# Shaping an antibody against an NTF2-related export protein

The target is an NTF2-related export protein from the fungal family Mortierellaceae, or possibly one domain of it. The site is largely helical, with adjoining strands and loops.

Target sequence: MSDPLRAHIEIAATAADQFMNVYYNLHDTKREFLGRLYRDSSAILWNGNAYSGVKPFSEFIEKLPKSEHTVECYDAHPLPTADPNGAASLILNVSGTVQYKNEKSKRVFSQCFVLSMEGTSGTFYIWSDCFRFV

Starting antibody Fv: VH: QVQLVQSGAEVKKPGASVKVSCKASGYTSTDYFINWMRQAPGQGLEWMGWIEIANGKTTYADKFQGRVTFTLDTSISTAYMELSRLRSDDTAVYYCARAHVYRQAFEYWGQGTLVTVSS VL: DVVMTQSPLSLPVTLGQPASISCRSSQSPGYEFTLIYLHWYLQKPGQSPQLLIYLISNRFSGVPDRFSGSGSGTDFTLKISRVEAEDVGVYYCMQDYAGISTFGQGTKLEIK

The two are predicted to dock like this:
Amino acid sequence: MSDPLRAHIEIAATAADQFMNVYYNLHDTKREFLGRLYRDSSAILWNGNAYSGVKPFSEFIEKLPKSEHTVECYDAHPLPTADPNGAASLILNVSGTVQYKNEKSKRVFSQCFVLSMEGTSGTFYIWSDCFRFV
Amino acid sequence: QVQLVQSGAEVKKPGASVKVSCKASGYTSTDYFINWMRQAPGQGLEWMGWIEIANGKTTYADKFQGRVTFTLDTSISTAYMELSRLRSDDTAVYYCARAHVYRQAFEYWGQGTLVTVSS
Amino acid sequence: DVVMTQSPLSLPVTLGQPASISCRSSQSPGYEFTLIYLHWYLQKPGQSPQLLIYLISNRFSGVPDRFSGSGSGTDFTLKISRVEAEDVGVYYCMQDYAGISTFGQGTKLEIK
Repeated sequence: MSDPLRAHIEIAATAADQFMNVYYNLHDTKREFLGRLYRDSSAILWNGNAYSGVKPFSEFIEKLPKSEHTVECYDAHPLPTADPNGAASLILNVSGTVQYKNEKSKRVFSQCFVLSMEGTSGTFYIWSDCFRFV
Repeated sequence: QVQLVQSGAEVKKPGASVKVSCKASGYTSTDYFINWMRQAPGQGLEWMGWIEIANGKTTYADKFQGRVTFTLDTSISTAYMELSRLRSDDTAVYYCARAHVYRQAFEYWGQGTLVTVSS
Repeated sequence: DVVMTQSPLSLPVTLGQPASISCRSSQSPGYEFTLIYLHWYLQKPGQSPQLLIYLISNRFSGVPDRFSGSGSGTDFTLKISRVEAEDVGVYYCMQDYAGISTFGQGTKLEIK
């Protein structure tokens, strides 16, 4: 059998790849459902503005103009010394650009997620989200 | 090298039970599930359920709930599948396979056990 | 109940040519993120199945790099870049969802 740490790294990398196929597409095309990836406990910082709870964050993001995100690169790494219940907690760093419908120029962004699995279900949620225009 | 060796072919009458063994060798880890599948002649693979080696917890596919029981004898590294109230459409090759707890893919398979149910 | 649907069910190919097998899951995307445990197996004639690809795109130990997997959401693909005689057999996709494993119907690959 493979090293348990190697298997954990593989799960984290897989979760990151699959999450990246979902998050920005959901943000750009089905934004009203984006809040389902978060929990009321999620730590959210958006250009220095903290949001506590899914509802206030959802109200904020729904006011943003329609967007088109283009991801340039991302990296993922499992968190060392994961939660004793824990499963595949990982940090995910994303860099890219976003085009808003009401703006002529794209904006460069950086976004860092911490994703955590709920129990052993295979379902991940955003434990932490830090977004910034660069 | 991981190897799963199953018990030999069986012929049963309708209404009887069958118990197939699956012996693991080649390492000592308990971080895996033993899954059971079957394949009727000329048909595809059908999942029956799994048993977790570390603690004996089981999950059964709905179709087999109430007819199938998985057990372990950890002292000899052997898992068992018992299917009761056999019918002619239970004729199949039965496989055990080992899944890693994190990947959940069936990495190593037994050689299969043909169970024939005929009157 | 998850249903896994493979296409095509029969796939005659010429040696050395590429082959592609599709697998679709009936599991509707919710708007929560759940890891997709999707795997591919090959059952060669007269043999037990063997693992080819796990977690959509990872080749299992000893699997040649002419095999690749891809996909997202509910649609997944296994590709063979250049089919060899030893690739003959039945290919199965399988999804593990909420502790339940479900196989596709199988795709029989034959050399024409």

HC and LC mark the antibody's heavy and light chains, each numbered sequentially. All structures and effects on binding come from computation rather than measurement, so they may be mistaken. Each design is made from, and compared with, the best so far, called the reference.

## 1. LC Phe33 to Trp

LC Phe33 nestles among target Ala15, Gln18, Phe19 and Phe124, sharing a backbone hydrogen bond with the last. How does a larger ring fare? It is predicted to weaken binding. No reliable pose emerges, but tryptophan may fit this pocket poorly.

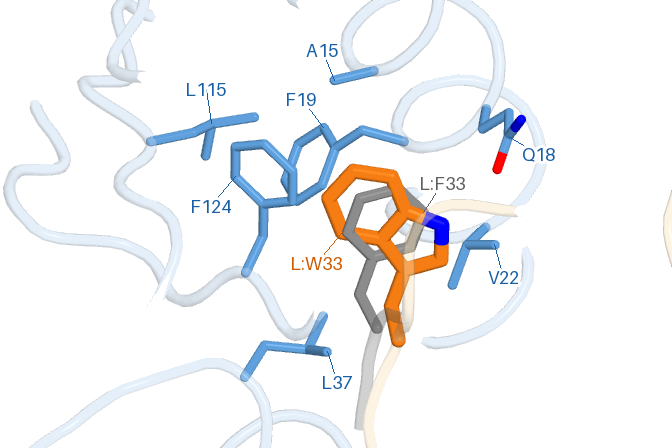
LC Phe33 (gray) to Trp (orange), with target residues including Phe19 and Phe124 in blue. Throughout, dashed lines are the polar contacts of just the one model drawn; a bond that most other predictions lack is treated as absent in the text.

## 2. LC Ile36 to His

LC Ile36 rests against target Gln18 and hydrogen-bonds to it through its own backbone. What does histidine do here? The design comes out behind in the prediction. Its placement is uncertain, though a polar ring may suit the spot less than a branched hydrocarbon.

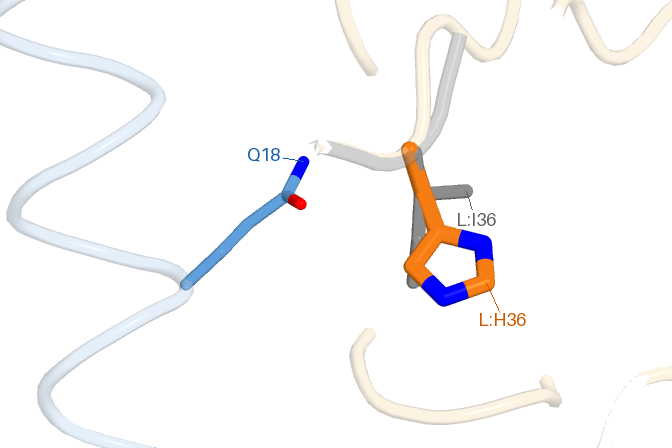
LC Ile36 to His, beside target Gln18.

## 3. LC Leu55 to Gln

LC Leu55 leans on target Thr14. Does an amide suit that neighbor? The replacement is predicted to be very harmful. No dependable pose shows why, but the position may need nonpolar packing.

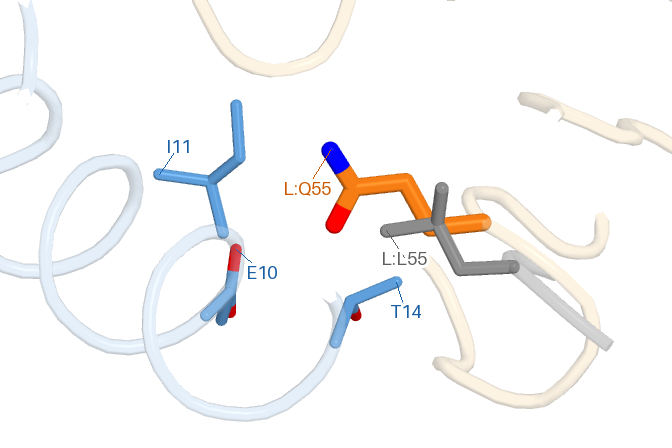
LC Leu55 to Gln, with target Glu10, Ile11 and Thr14.

## 4. LC Leu35 to Gln

LC Leu35 covers target Ile11, Thr14 and Ala15, and pairs its backbone with target Gly122. What happens with glutamine? Predicted binding weakens sharply. The complex cannot be placed with confidence; burying an amide on this mostly nonpolar patch is probably costly.

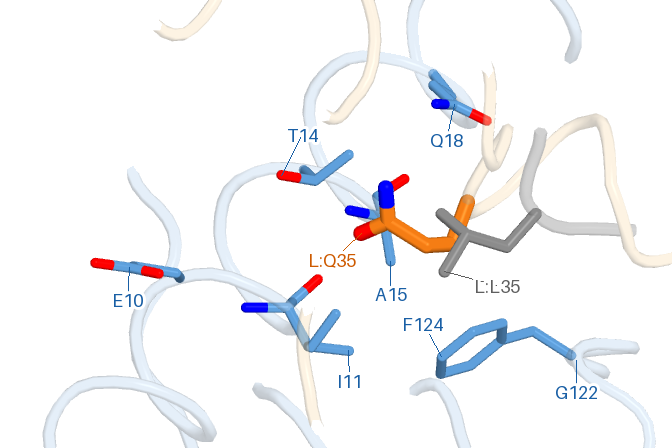
LC Leu35 to Gln, laid onto the reference pose near target Ile11, Thr14 and Ala15.

## 5. HC Tyr102 to Ala

HC Tyr102 lies against target Ala7 and Ile11. What follows from trimming it to a methyl group? This design comes out far ahead in the prediction and becomes the reference. Alanine only grazes those residues, while HC Arg103 now settles against target Ala7. The bulky, rigid tyrosine may have kept the loop from seating well.

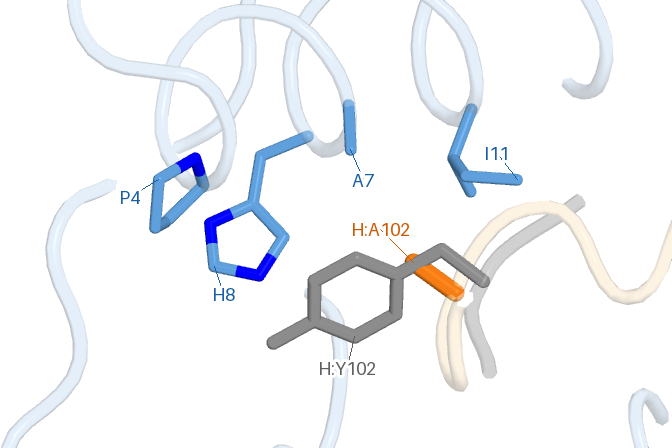
HC Tyr102 to Ala, with target Ala7, His8 and Ile11.

## 6. LC Phe33 to Trp, alongside HC Ala102

LC Phe33 still contacts target Ala15, Gln18, Phe19 and Phe124. How does tryptophan behave in the new reference? It is predicted to be very harmful. It keeps those contacts and the backbone hydrogen bond, and even reaches target Leu115. Contacts alone do not explain the loss, though crowding could.

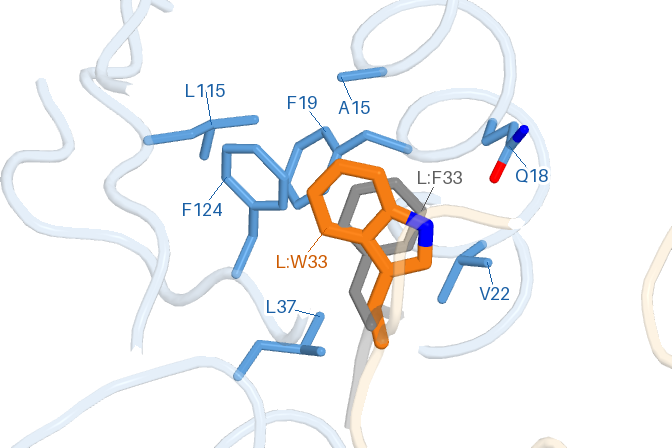
LC Phe33 to Trp, among target Phe19, Leu115 and Phe124.

## 7. LC Leu35 to Glu

LC Leu35 now touches target Thr14, Ala15 and Phe124, keeping its backbone bond to Gly122. Does a negative charge belong here? Glutamate is predicted to weaken binding greatly. No trustworthy pose results, plausibly because a carboxylate would shed water without gaining a charged partner.

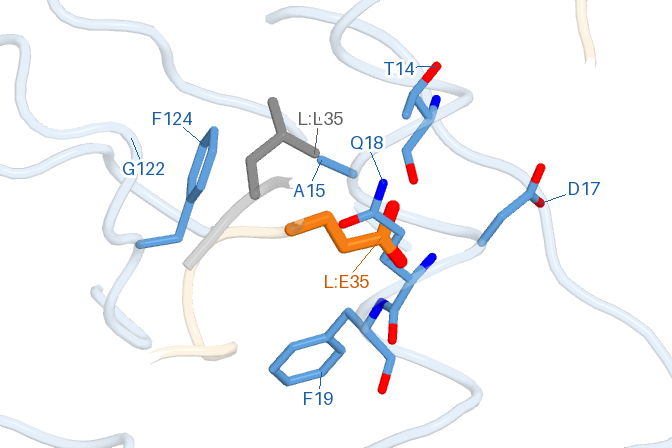
LC Leu35 to Glu, overlaid on the reference pose by target Thr14, Ala15 and Phe124.

## 8. LC Leu35 to His

What about a histidine ring where LC Leu35 meets that same patch? It comes out far behind in the prediction, again with no settled pose. Amide, acid and polar ring together suggest a need for a hydrophobic side chain.

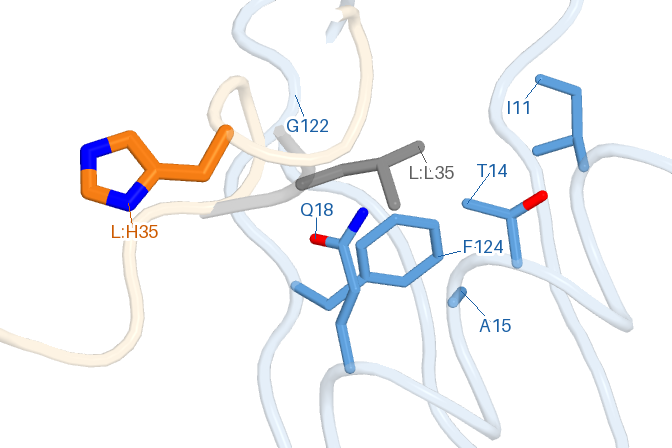
LC Leu35 to His, overlaid on the reference pose by target Ile11, Ala15 and Phe124.

## 9. LC Tyr37 to Arg

LC Tyr37 only brushes target Ile11 and Met117. What changes with a long, positive side chain? Arginine is predicted to strengthen binding and joins HC Ala102 in the reference. It hydrogen-bonds to the backbone of target Thr120 and Ser121. HC Phe33 and HC Val101 also gain contact with target Thr120, and LC Leu55 with target Glu10. Arginine's reach and hydrogen-bond donors probably help secure the target loop.

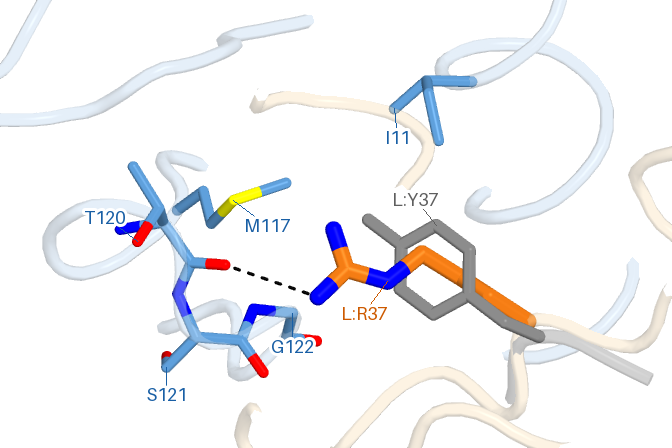
LC Tyr37 to Arg, with target Met117, Thr120 and Ser121.

## 10. LC Thr34 to Gly

LC Thr34 touches target Thr123 and hydrogen-bonds to it. What if the side chain goes? The replacement is predicted to be harmful. Glycine merely skims target Gln18, Gly122 and Thr123, and both HC Phe33 and LC Arg37 lose their hold on target Thr120. Lost packing or added flexibility may unsettle the neighborhood.

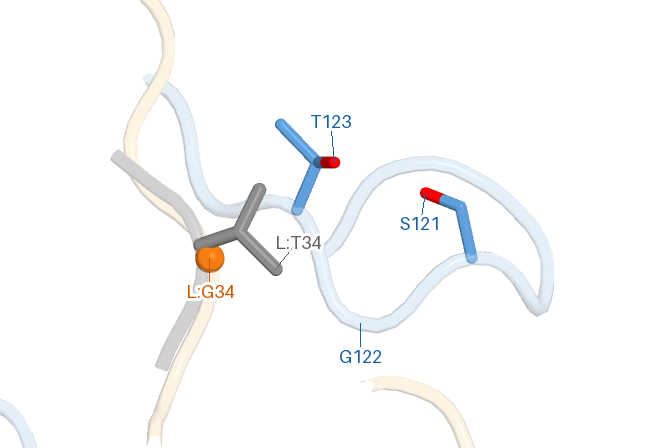
LC Thr34 to Gly, beside target Ser121, Gly122 and Thr123.

## 11. HC Arg103 to Asn

HC Arg103 rests on target Ala7. How does a shorter, neutral residue compare? It is predicted to be harmless, with no gain, so arginine stays. Asparagine makes no lasting target contact, suggesting that this packing contributes little.

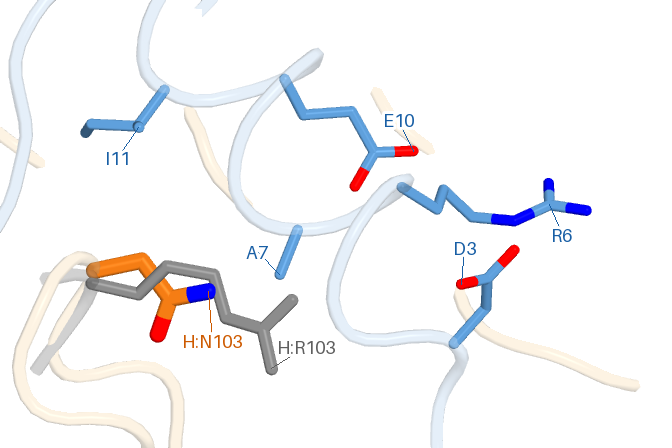
HC Arg103 to Asn, with target Asp3, Ala7 and Glu10.

## 12. LC Glu32 to Lys

LC Glu32 forms a salt bridge with target Arg39 but also sits near the negative target Glu118. Which way does reversing its charge tip the balance? Lysine comes out behind in the prediction. It makes only glancing contact with target Arg36, Leu37 and Thr123. Losing the bridge and approaching target arginines probably outweighs any relief from repulsion.

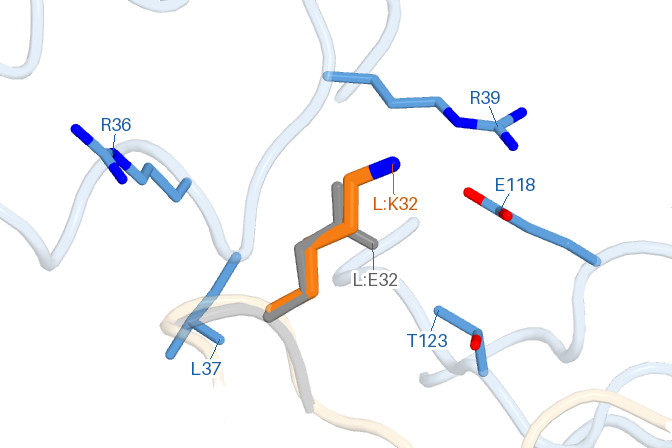
LC Glu32 to Lys, near target Arg36, Arg39 and Glu118.

## 13. HC Ala102 to Leu

HC Ala102 scarcely reaches target Ile11, Ala87 and Met117. What does enlarging it to leucine do? The replacement is predicted to be helpful and enters the reference. Leucine fits against target Ala7, His8, Ala87 and Met117, while LC Phe33 gains target Val22. A flexible aliphatic chain apparently fills space that suits tyrosine poorly.

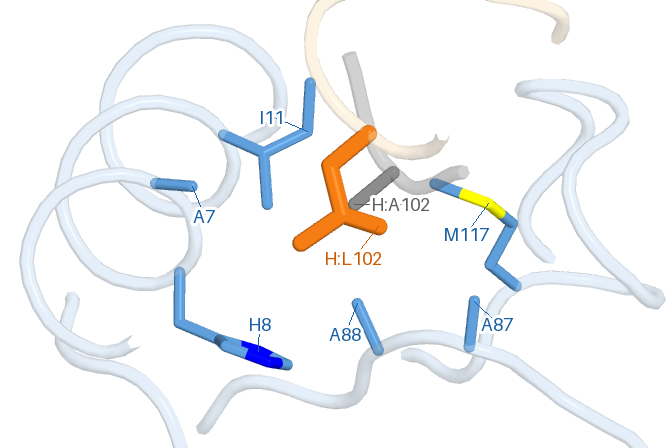
HC Ala102 to Leu, among target Ala7, His8, Ala87 and Met117.

## 14. LC Thr34 to Ile

LC Thr34 still touches and hydrogen-bonds to target Thr123. What if it keeps its branching but loses its hydroxyl? The prediction is about level, and threonine stays. Isoleucine retains the packing, LC Leu35 gains packing against target Gly122, and LC Phe33 loses target Val22. Given the glycine result, shape seems more important than the hydrogen bond.

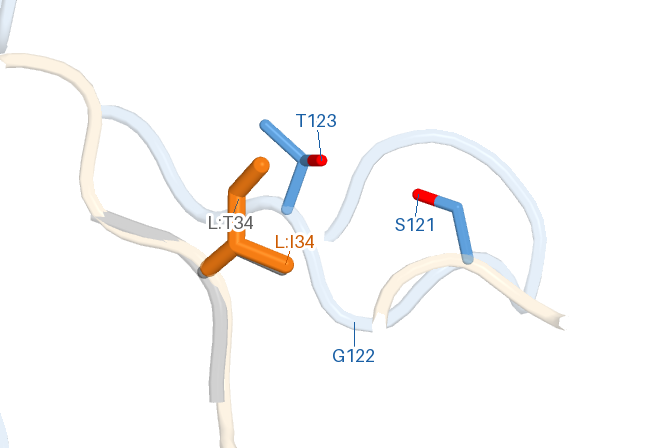
LC Thr34 to Ile, beside target Gly122 and Thr123.

## 15. LC Ile36 to Val

LC Ile36 offers a backbone hydrogen bond to target Gln18. Does one carbon fewer matter? Predicted binding is essentially unchanged, so the reference stands. The bond persists, and LC Leu35 adds packing against target Gly122. Either branched hydrocarbon seems able to support this backbone.

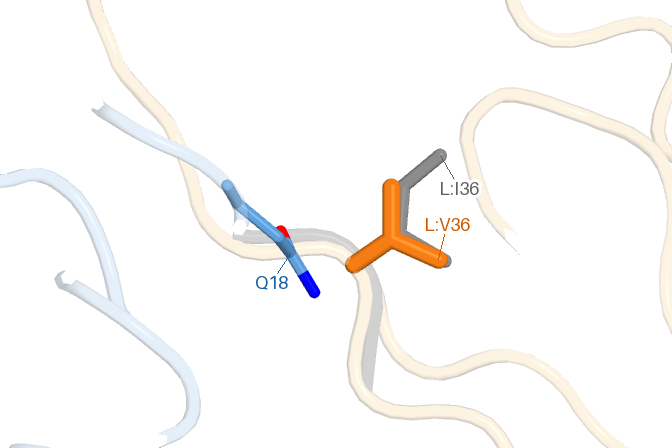
LC Ile36 to Val, next to target Gln18.

## 16. LC Tyr31 to Leu

LC Tyr31 lies across target Leu26, Phe33 and Arg36. How does leucine compare with the ring? It is predicted to be harmless but no better, so tyrosine remains. Leucine loses target Leu26 and keeps the other two, while LC Glu32 gains target Thr123. Aromaticity appears dispensable here.

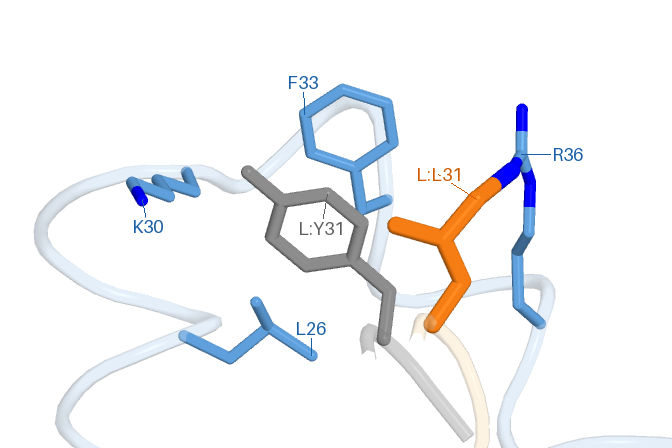
LC Tyr31 to Leu, with target Leu26, Phe33 and Arg36.

## 17. LC Leu55 to His

LC Leu55 now presses against target Glu10 and Ile11. What does histidine bring? It is predicted to weaken binding. The ring hardly meets target Glu10, Ile11 and Thr14. HC Arg103 also leaves target Ala7, and LC Arg37 loses its bonds to target Thr120 and Ser121. Leucine's nonpolar fit may help position the wider interface.

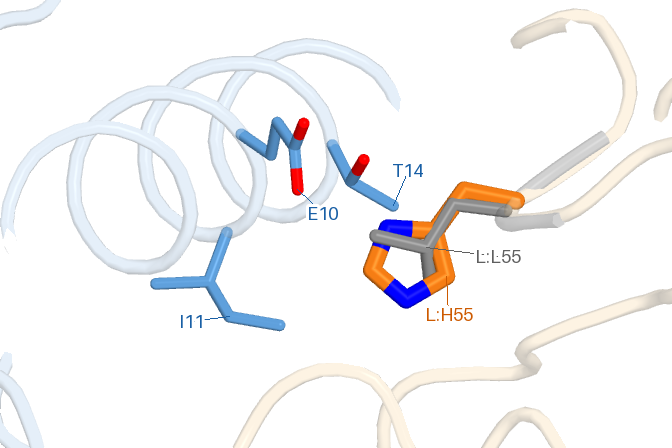
LC Leu55 to His, near target Glu10, Ile11 and Thr14.

## What this target asks of a binder

The best design carries HC Tyr102 to Leu and LC Tyr37 to Arg, and comes out far ahead of the start in the prediction, with a confidently modelled interface.

Its sequence: VH: QVQLVQSGAEVKKPGASVKVSCKASGYTSTDYFINWMRQAPGQGLEWMGWIEIANGKTTYADKFQGRVTFTLDTSISTAYMELSRLRSDDTAVYYCARAHVLRQAFEYWGQGTLVTVSS VL: DVVMTQSPLSLPVTLGQPASISCRSSQSPGYEFTLIRLHWYLQKPGQSPQLLIYLISNRFSGVPDRFSGSGSGTDFTLKISRVEAEDVGVYYCMQDYAGISTFGQGTKLEIK

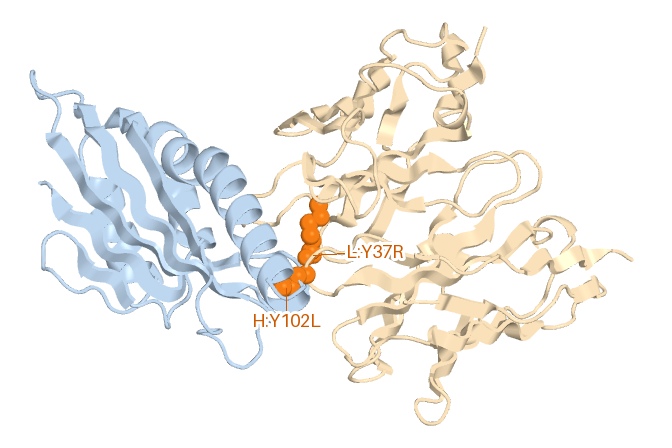
The whole complex, with the target pale blue, the antibody pale orange, and HC Leu102 and LC Arg37 as orange spheres.

The predictions favor a hydrophobic center supplied by the light chain: phenylalanine at LC 33 and leucine at LC 35, whose backbones pair with target Phe124 and Gly122, supported by leucine at LC 55. Around it, they favor arginine at LC 37 to bond with the target loop, and leucine at HC 102, ahead of alanine and well ahead of tyrosine. Glutamate is preferred to lysine at LC 32, although its salt bridge is absent from the final model.

There is latitude for leucine at LC 31, isoleucine at LC 34, valine at LC 36 and asparagine at HC 103, each tried singly. The predictions argue against tryptophan at LC 33, glycine at LC 34, histidine at LC 36, and polar side chains at LC 35 or LC 55.